# A nanobody against a bacterial HEPN AbiU2-like domain-containing protein

Target sequence: MDMDFSTKEAVEKYLPLMHELAIRIELVAQAFDGRLNLSPPYAREYAYFQFRRICELIALGCLQLHGDLPDAQTKTSRKEWNAEKIMKLLHRNHPHSFPQSSVRIKTADGWNIQGNSKPNALTLNEFKTLYAECSHVLHRGTISTVESSRDFTQSDYQKAVDWQSKIVDLMNEHLILRSNGRGMYMISMRTESGYPECSIVDIVNPGGLQVQTINLYVGDNIIHSYVANNKL

Starting nanobody, numbered sequentially along the chain: EVQLLESGGGLVQPGGSLRLSCAASGRTFSALYMAWFRQAPGKERELVSEISVLGKTYYADSVKGRFTISRDNSKNTLYLQMNSLKPEDTAVYYCNAVLRPNGGAEHYWGQGTLVTVSS

A model of the two together, with the target as the first chain:
Amino acid sequence: MDMDFSTKEAVEKYLPLMHELAIRIELVAQAFDGRLNLSPPYAREYAYFQFRRICELIALGCLQLHGDLPDAQTKTSRKEWNAEKIMKLLHRNHPHSFPQSSVRIKTADGWNIQGNSKPNALTLNEFKTLYAECSHVLHRGTISTVESSRDFTQSDYQKAVDWQSKIVDLMNEHLILRSNGRGMYMISMRTESGYPECSIVDIVNPGGLQVQTINLYVGDNIIHSYVANNKL
Amino acid sequence: EVQLLESGGGLVQPGGSLRLSCAASGRTFSALYMAWFRQAPGKERELVSEISVLGKTYYADSVKGRFTISRDNSKNTLYLQMNSLKPEDTAVYYCNAVLRPNGGAEHYWGQGTLVTVSS
């Protein structure tokens, strides 16, 4: 029984991870636009190093926000570093544990929040593929592997650029659904402060951070409040 | 390869507003560091504003507080909202992105859209 789980404390631990993730995304962009003075093969390798760290940050962030799941509090889960294993563990108990791209749609009465809003956003399956690819790209291999390696191509470089676009489309604005059916976390990676912001949306109890409450279905049990109607 | 097309320029009186758009082709838009430049007759092209992949912005001092750069990755579009326009803002405005596919920094430019601020 996790009587000590706090959404506020989870968000306070999530935001530093998202700050680091934002820095790493921007560093990949600098590699691709030449500001790091890396030739394309090394810019690609640098990008894959960052992609591995980005995958790890996404997984660890989800572990923080889903800390109310039984599997998220075990000694084993707290020591797990493999991003794919973390997401598999969370998915078992919460199939919608992976982040969703989001957008805010203005309505006459306020704002609607839409998940899975960007078709190019990185999916869980693509996350797994990328994480595995990072290992292959960064591994020096055996002498047999080195002797059989093919040369760098423009296609290889473009694939790294494609991965970056999917990561940005997923993470720049995203939501994470809570497993208890009580609500979600809404994250913006860039605010006026220059730092990430996370809002806690509580469907049953409309307290917490300033967000617009979404009516998720027709009925009497959907209650949210919007504290700062001018925000957004 | 990235192709950029600007629109939204026109003639406007001082104090007026315009919104420029830059449509980008290709599926890599979200990975691009992007900018607006302008070139007045007889002058060198100058940086107006930049926006990073996560939306960090920069503005030239001459436009700060009046212009707002933004991007919508779902529409592959870069914007420049220009308010409180002055005759000094008269220029051809260019959308710009940088990517190094082949070992050199390559700037991708649109063809430009003319903004004229005149009584």

All structures and binding outcomes here are computed rather than measured.

## 1. P101V

In the starting nanobody, CDR3 residue Pro101 only grazes target Pro40, Gln154 and Tyr157. The predicted consequence of P101V is that binding worsens. Valine keeps just a faint contact with Gln154, and the loop may miss proline's rigidity. The starting design remains the current lead.

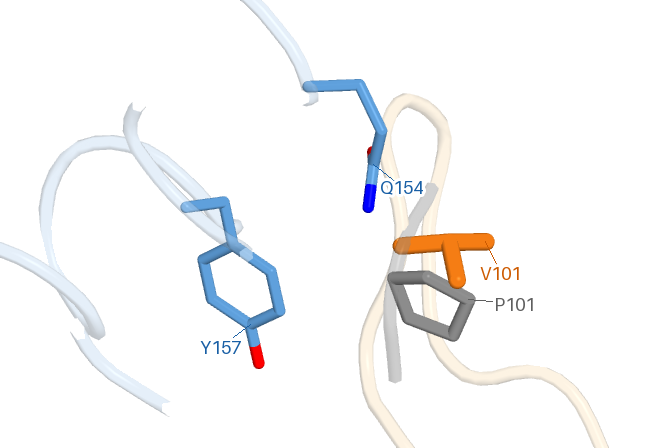
P101V beside target Gln154 and Tyr157, with the old side chain gray, the new one orange and target residues blue. In every panel, a dashed line is a polar contact in that particular model; the discussion ignores those that don't recur across predictions.

## 2. L54M and G103S

Leu54 in CDR2 nestles against target Ala22, Ile25, Glu26 and Asn172, while Gly103 in CDR3 brushes target Pro40. Together, L54M and G103S make predicted binding weaker. Met54 keeps leucine's partners and adds target Met189, whereas Ser103 finds no lasting partner. Either substitution could be responsible, and neither is kept.

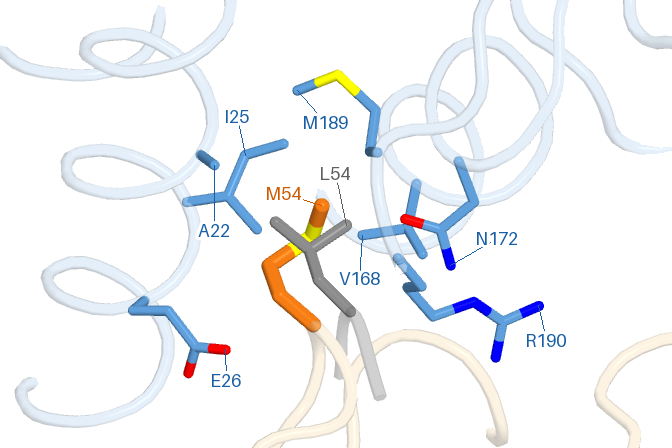
L54M among target Ala22, Ile25, Glu26, Asn172 and Met189.

## 3. V53I

Val53 in CDR2 rests on the target's helical residues Ala29 and Val168. The modelled grip of the V53I mutant loosens sharply. No reliable binding arrangement emerges, which suggests that the site has little room for even one more methylene group. Valine stays.

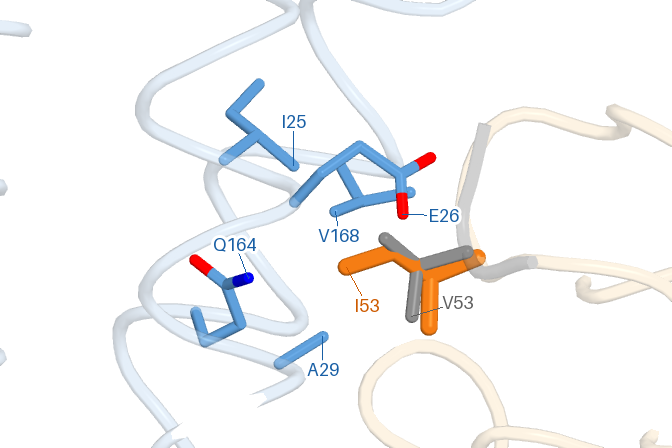
V53I near target Ile25, Glu26, Ala29 and Val168.

## 4. Y33P, V53W and N102A

Tyr33 in CDR1 lies against target Arg35, Val53 meets target Ala29 and Val168, and Asn102 in CDR3 hydrogen-bonds to target Gln154. With Y33P, V53W and N102A, predicted binding worsens greatly. The mutant cannot be placed with confidence and is dropped. Tryptophan may crowd its site, or proline may distort the backbone, but the effects cannot be separated.

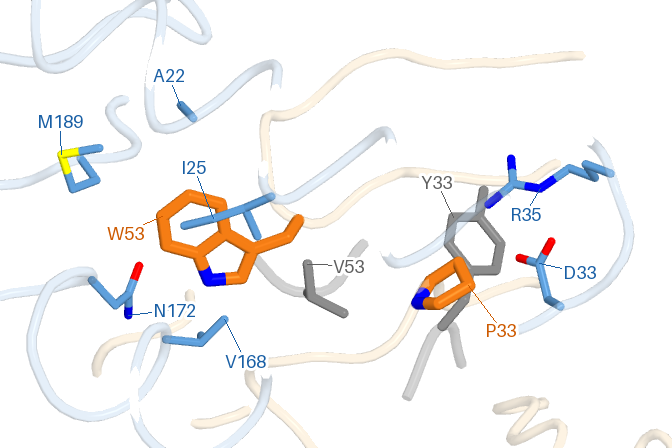
V53W and Y33P with target Ile25, Asp33, Arg35 and Val168.

## 5. R100K

Arg100 in CDR3 touches target Asp33 and Gly34, bonds to the backbone of target Leu38, and uses its own backbone to hydrogen-bond with target Phe32 and Tyr157. R100K makes computed binding essentially no different. Lysine loses the Asp33 contact but preserves the hydrogen bonds, so one long cationic side chain seems to stand in for the other. The current lead keeps arginine.

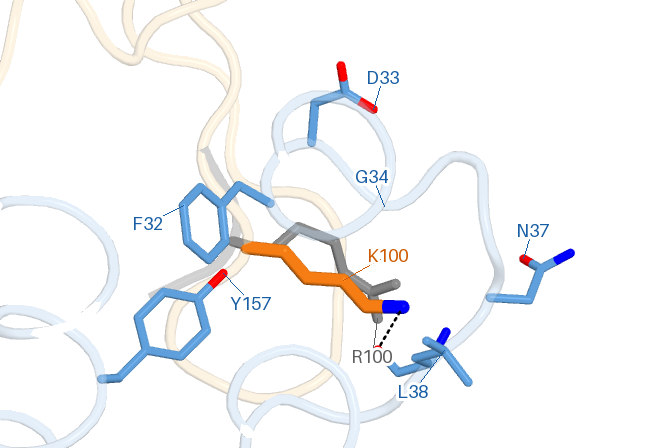
R100K beside target Phe32, Asp33, Gly34, Leu38 and Tyr157.

## 6. A31F

Ala31 in CDR1 sits against Gln164 and Ser165 on a target helix. The predicted grip of the A31F mutant loosens drastically. Its position on the target becomes uncertain, probably because a ring cannot fit where a methyl group lay. Alanine is retained.

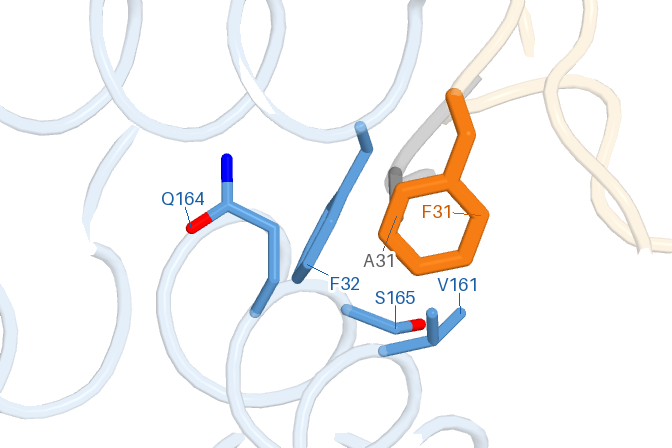
A31F with target Phe32, Val161, Gln164 and Ser165.

## 7. N102L

The nanobody's Asn102 engages the target through a hydrogen bond to Gln154. With N102L, predicted binding improves. Leucine lies against target Pro40, Phe152, Thr153 and Gln154, while its backbone supplies a hydrogen bond to Gln154. Covering the nonpolar proline and phenylalanine without giving up a polar link plausibly explains the gain. This mutant becomes the current lead.

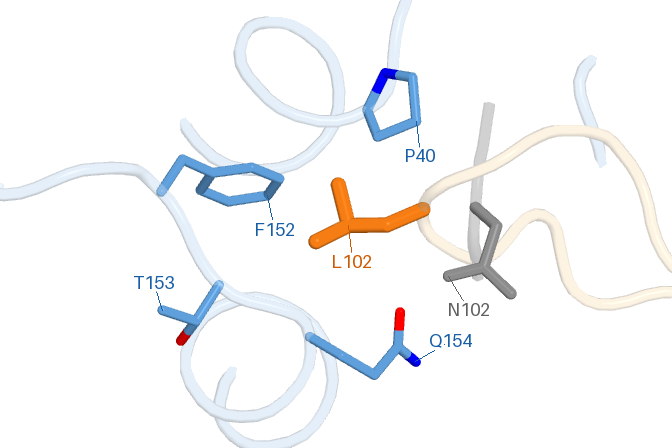
N102L among target Pro40, Phe152, Thr153 and Gln154.

## 8. V98G and L102N

Val98 in CDR3 leans on target Asp33, and Leu102 covers the patch around target Pro40 and Phe152. V98G with the reversion L102N makes predicted binding stronger. Gly98 forms a main-chain hydrogen bond with the backbone of Asp33, and Asn102 bonds to target Gln154. Elsewhere, nanobody Tyr33 gains hydrogen bonds to target Glu26 and Gln30, while nanobody Ser30 and Val53 lose some packing.

The mutant differs from the starting design only by V98G, so glycine earns the credit, perhaps by letting the backbones approach more closely. Both substitutions pass into the current lead.

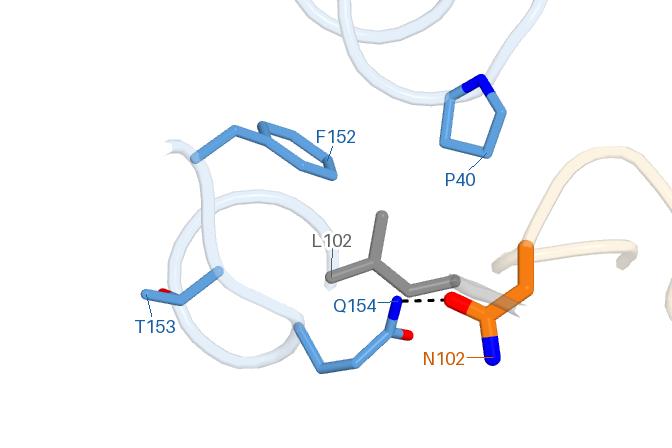
L102N among target Pro40, Phe152, Thr153 and Gln154.

## 9. Y33T, K56I and R100L

Nanobody Tyr33 now bonds to target Glu26 and Gln30 and touches target Ala29 and Arg35. Lys56 in CDR2 has no stable partner, and Arg100 in CDR3 lies along target Phe32, Asp33 and Gly34. With Y33T, K56I and R100L, the modelled grip tightens.

Thr33 only skims the target, Ile56 settles against target Arg190, and the Leu100 backbone bonds to target Phe32 and Tyr157. An unfavorable approach between nanobody Glu50 and target Asp33 disappears, as does the bond from nanobody Asn102 to target Gln154. Replacing a positive charge near Arg190 with a nonpolar surface may help, but no substitution is tested alone. All three enter the current lead.

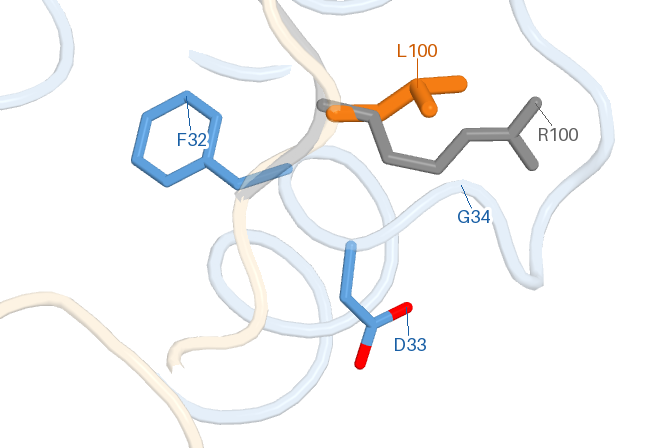
R100L beside target Phe32, Asp33 and Gly34.

## 10. T28R and A31L

In CDR1, Thr28 and Ala31 both touch target Val161, and Ala31 also meets target Gln164 and Ser165. The computed consequence of T28R with A31L is that binding worsens severely. No dependable complex is found, and the pair is discarded. Crowding by leucine would agree with the A31F result, although the arginine may contribute.

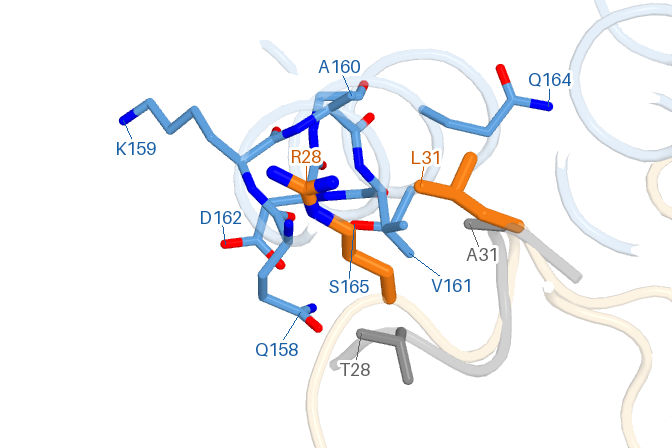
A31L and T28R laid onto the current lead's pose, near target Val161, Asp162, Gln164 and Ser165.

## 11. L54Q

Nanobody Leu54 still occupies the site formed by target Ala22, Ile25, Glu26 and Asn172. L54Q makes predicted binding far weaker, leaving no trustworthy pose to inspect. Glutamine is close to leucine in size, so the likely problem is a polar amide facing nonpolar Ala22 and Ile25. Leucine stays.

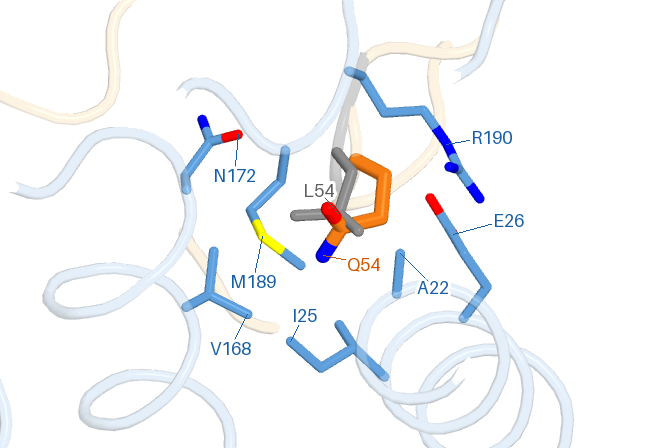
L54Q laid onto the current lead's pose, among target Ala22, Ile25, Glu26 and Asn172.

## 12. A31H

The methyl group of nanobody Ala31 lies by target Val161, Gln164 and Ser165. The expected grip of the A31H mutant loosens greatly, and its placement is unresolved. Polar histidine fares like nonpolar phenylalanine, which points to size as the obstacle. The current lead is unchanged.

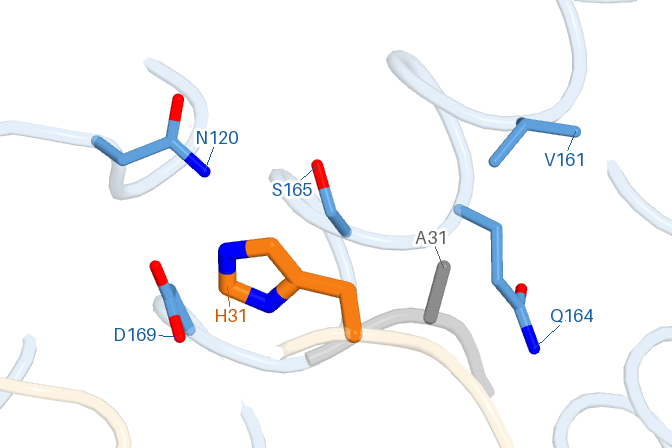
A31H near target Val161, Gln164 and Ser165.

## 13. G98V, L100Y and N102D

In the current lead's CDR3, Gly98 only brushes target Ala29, Phe32 and Asp33, the Leu100 backbone bonds to target Phe32 and Tyr157, and Asn102 rests on target Pro40 and Phe152. With G98V, L100Y and N102D, predicted binding worsens greatly.

Val98 leans on Asp33 again, Tyr100 keeps the backbone bonds and reaches target Gly34 and Pro40, and Asp102 is left with a glancing contact to Pro40. CDR1 also loses some contacts. Undoing the glycine and placing a charge beside a nonpolar patch are both plausible costs. None of the substitutions is kept.

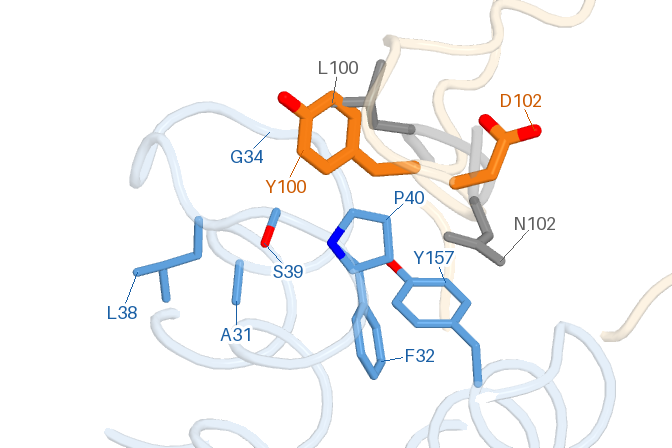
L100Y and N102D with target Phe32, Gly34, Pro40 and Tyr157.

## 14. L54F, L100Y and N102G

Nanobody Leu54 fills its site by target Ala22 and Ile25, Leu100 bonds to target Phe32 and Tyr157, and Asn102 meets target Pro40 and Phe152. Together, L54F, L100Y and N102G make modelled binding weaker.

Phe54 adds target Val168 and Met189 to leucine's partners, Tyr100 touches target Asp33 and Gly34, and Gly102 trades packing for a backbone bond to target Gln154. Nanobody Ala31 and Val53 lose some packing. These mixed changes reveal no single cause, and the current lead stands.

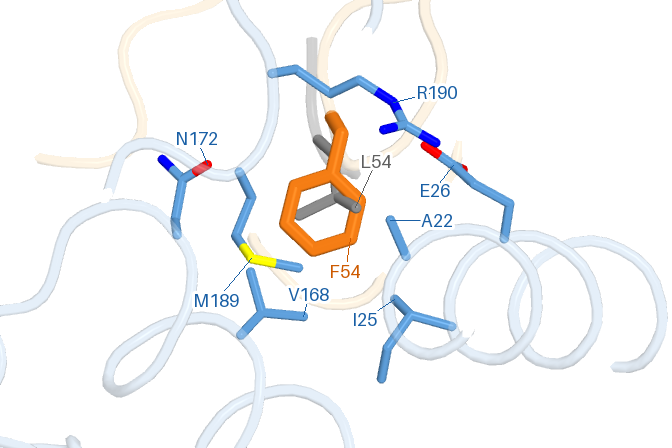
L54F among target Ala22, Ile25, Val168, Asn172 and Met189.

## What the target wants from a binder

The best design is mutant 9, which carries Y33T, K56I, V98G and R100L. It is predicted to bind far better than the starting nanobody, with a confidently modelled interface.

Final sequence: EVQLLESGGGLVQPGGSLRLSCAASGRTFSALTMAWFRQAPGKERELVSEISVLGITYYADSVKGRFTISRDNSKNTLYLQMNSLKPEDTAVYYCNAGLLPNGGAEHYWGQGTLVTVSS

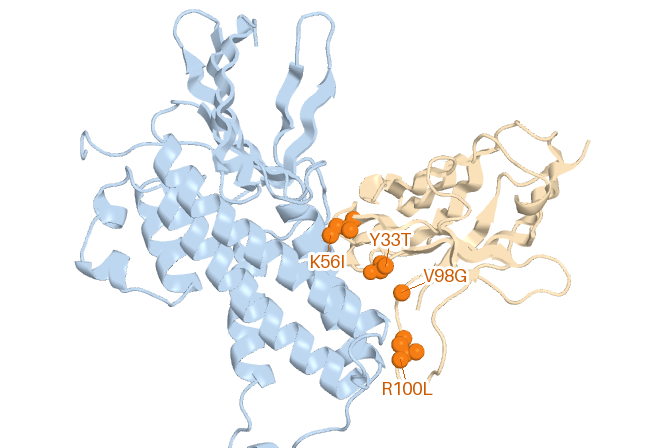
The final complex, with the target pale blue, the nanobody pale orange and side chains that differ from the start as orange spheres.

Against the target's helices, the predictions favor closely fitted nonpolar side chains: a small alanine at nanobody position 31, valine at 53 and leucine at 54. Polar links surround them, joining nanobody Arg27, Ser30, Glu50 and Ser52 to target Ser165, Asp169, Arg35 and Glu26, respectively.

In CDR3, they favor glycine at 98 and proline at 101 over valine. Position 100 appears to work mainly through its backbone, which bonds to target Phe32 with every side chain tried. Leucine at 102 outperforms asparagine alongside Val98 but is untested with Gly98. Thr33, Ile56 and Leu100 are supported only as a set.

The changes to avoid, according to the predictions, are added bulk at 31 or 53 and a polar side chain at 54.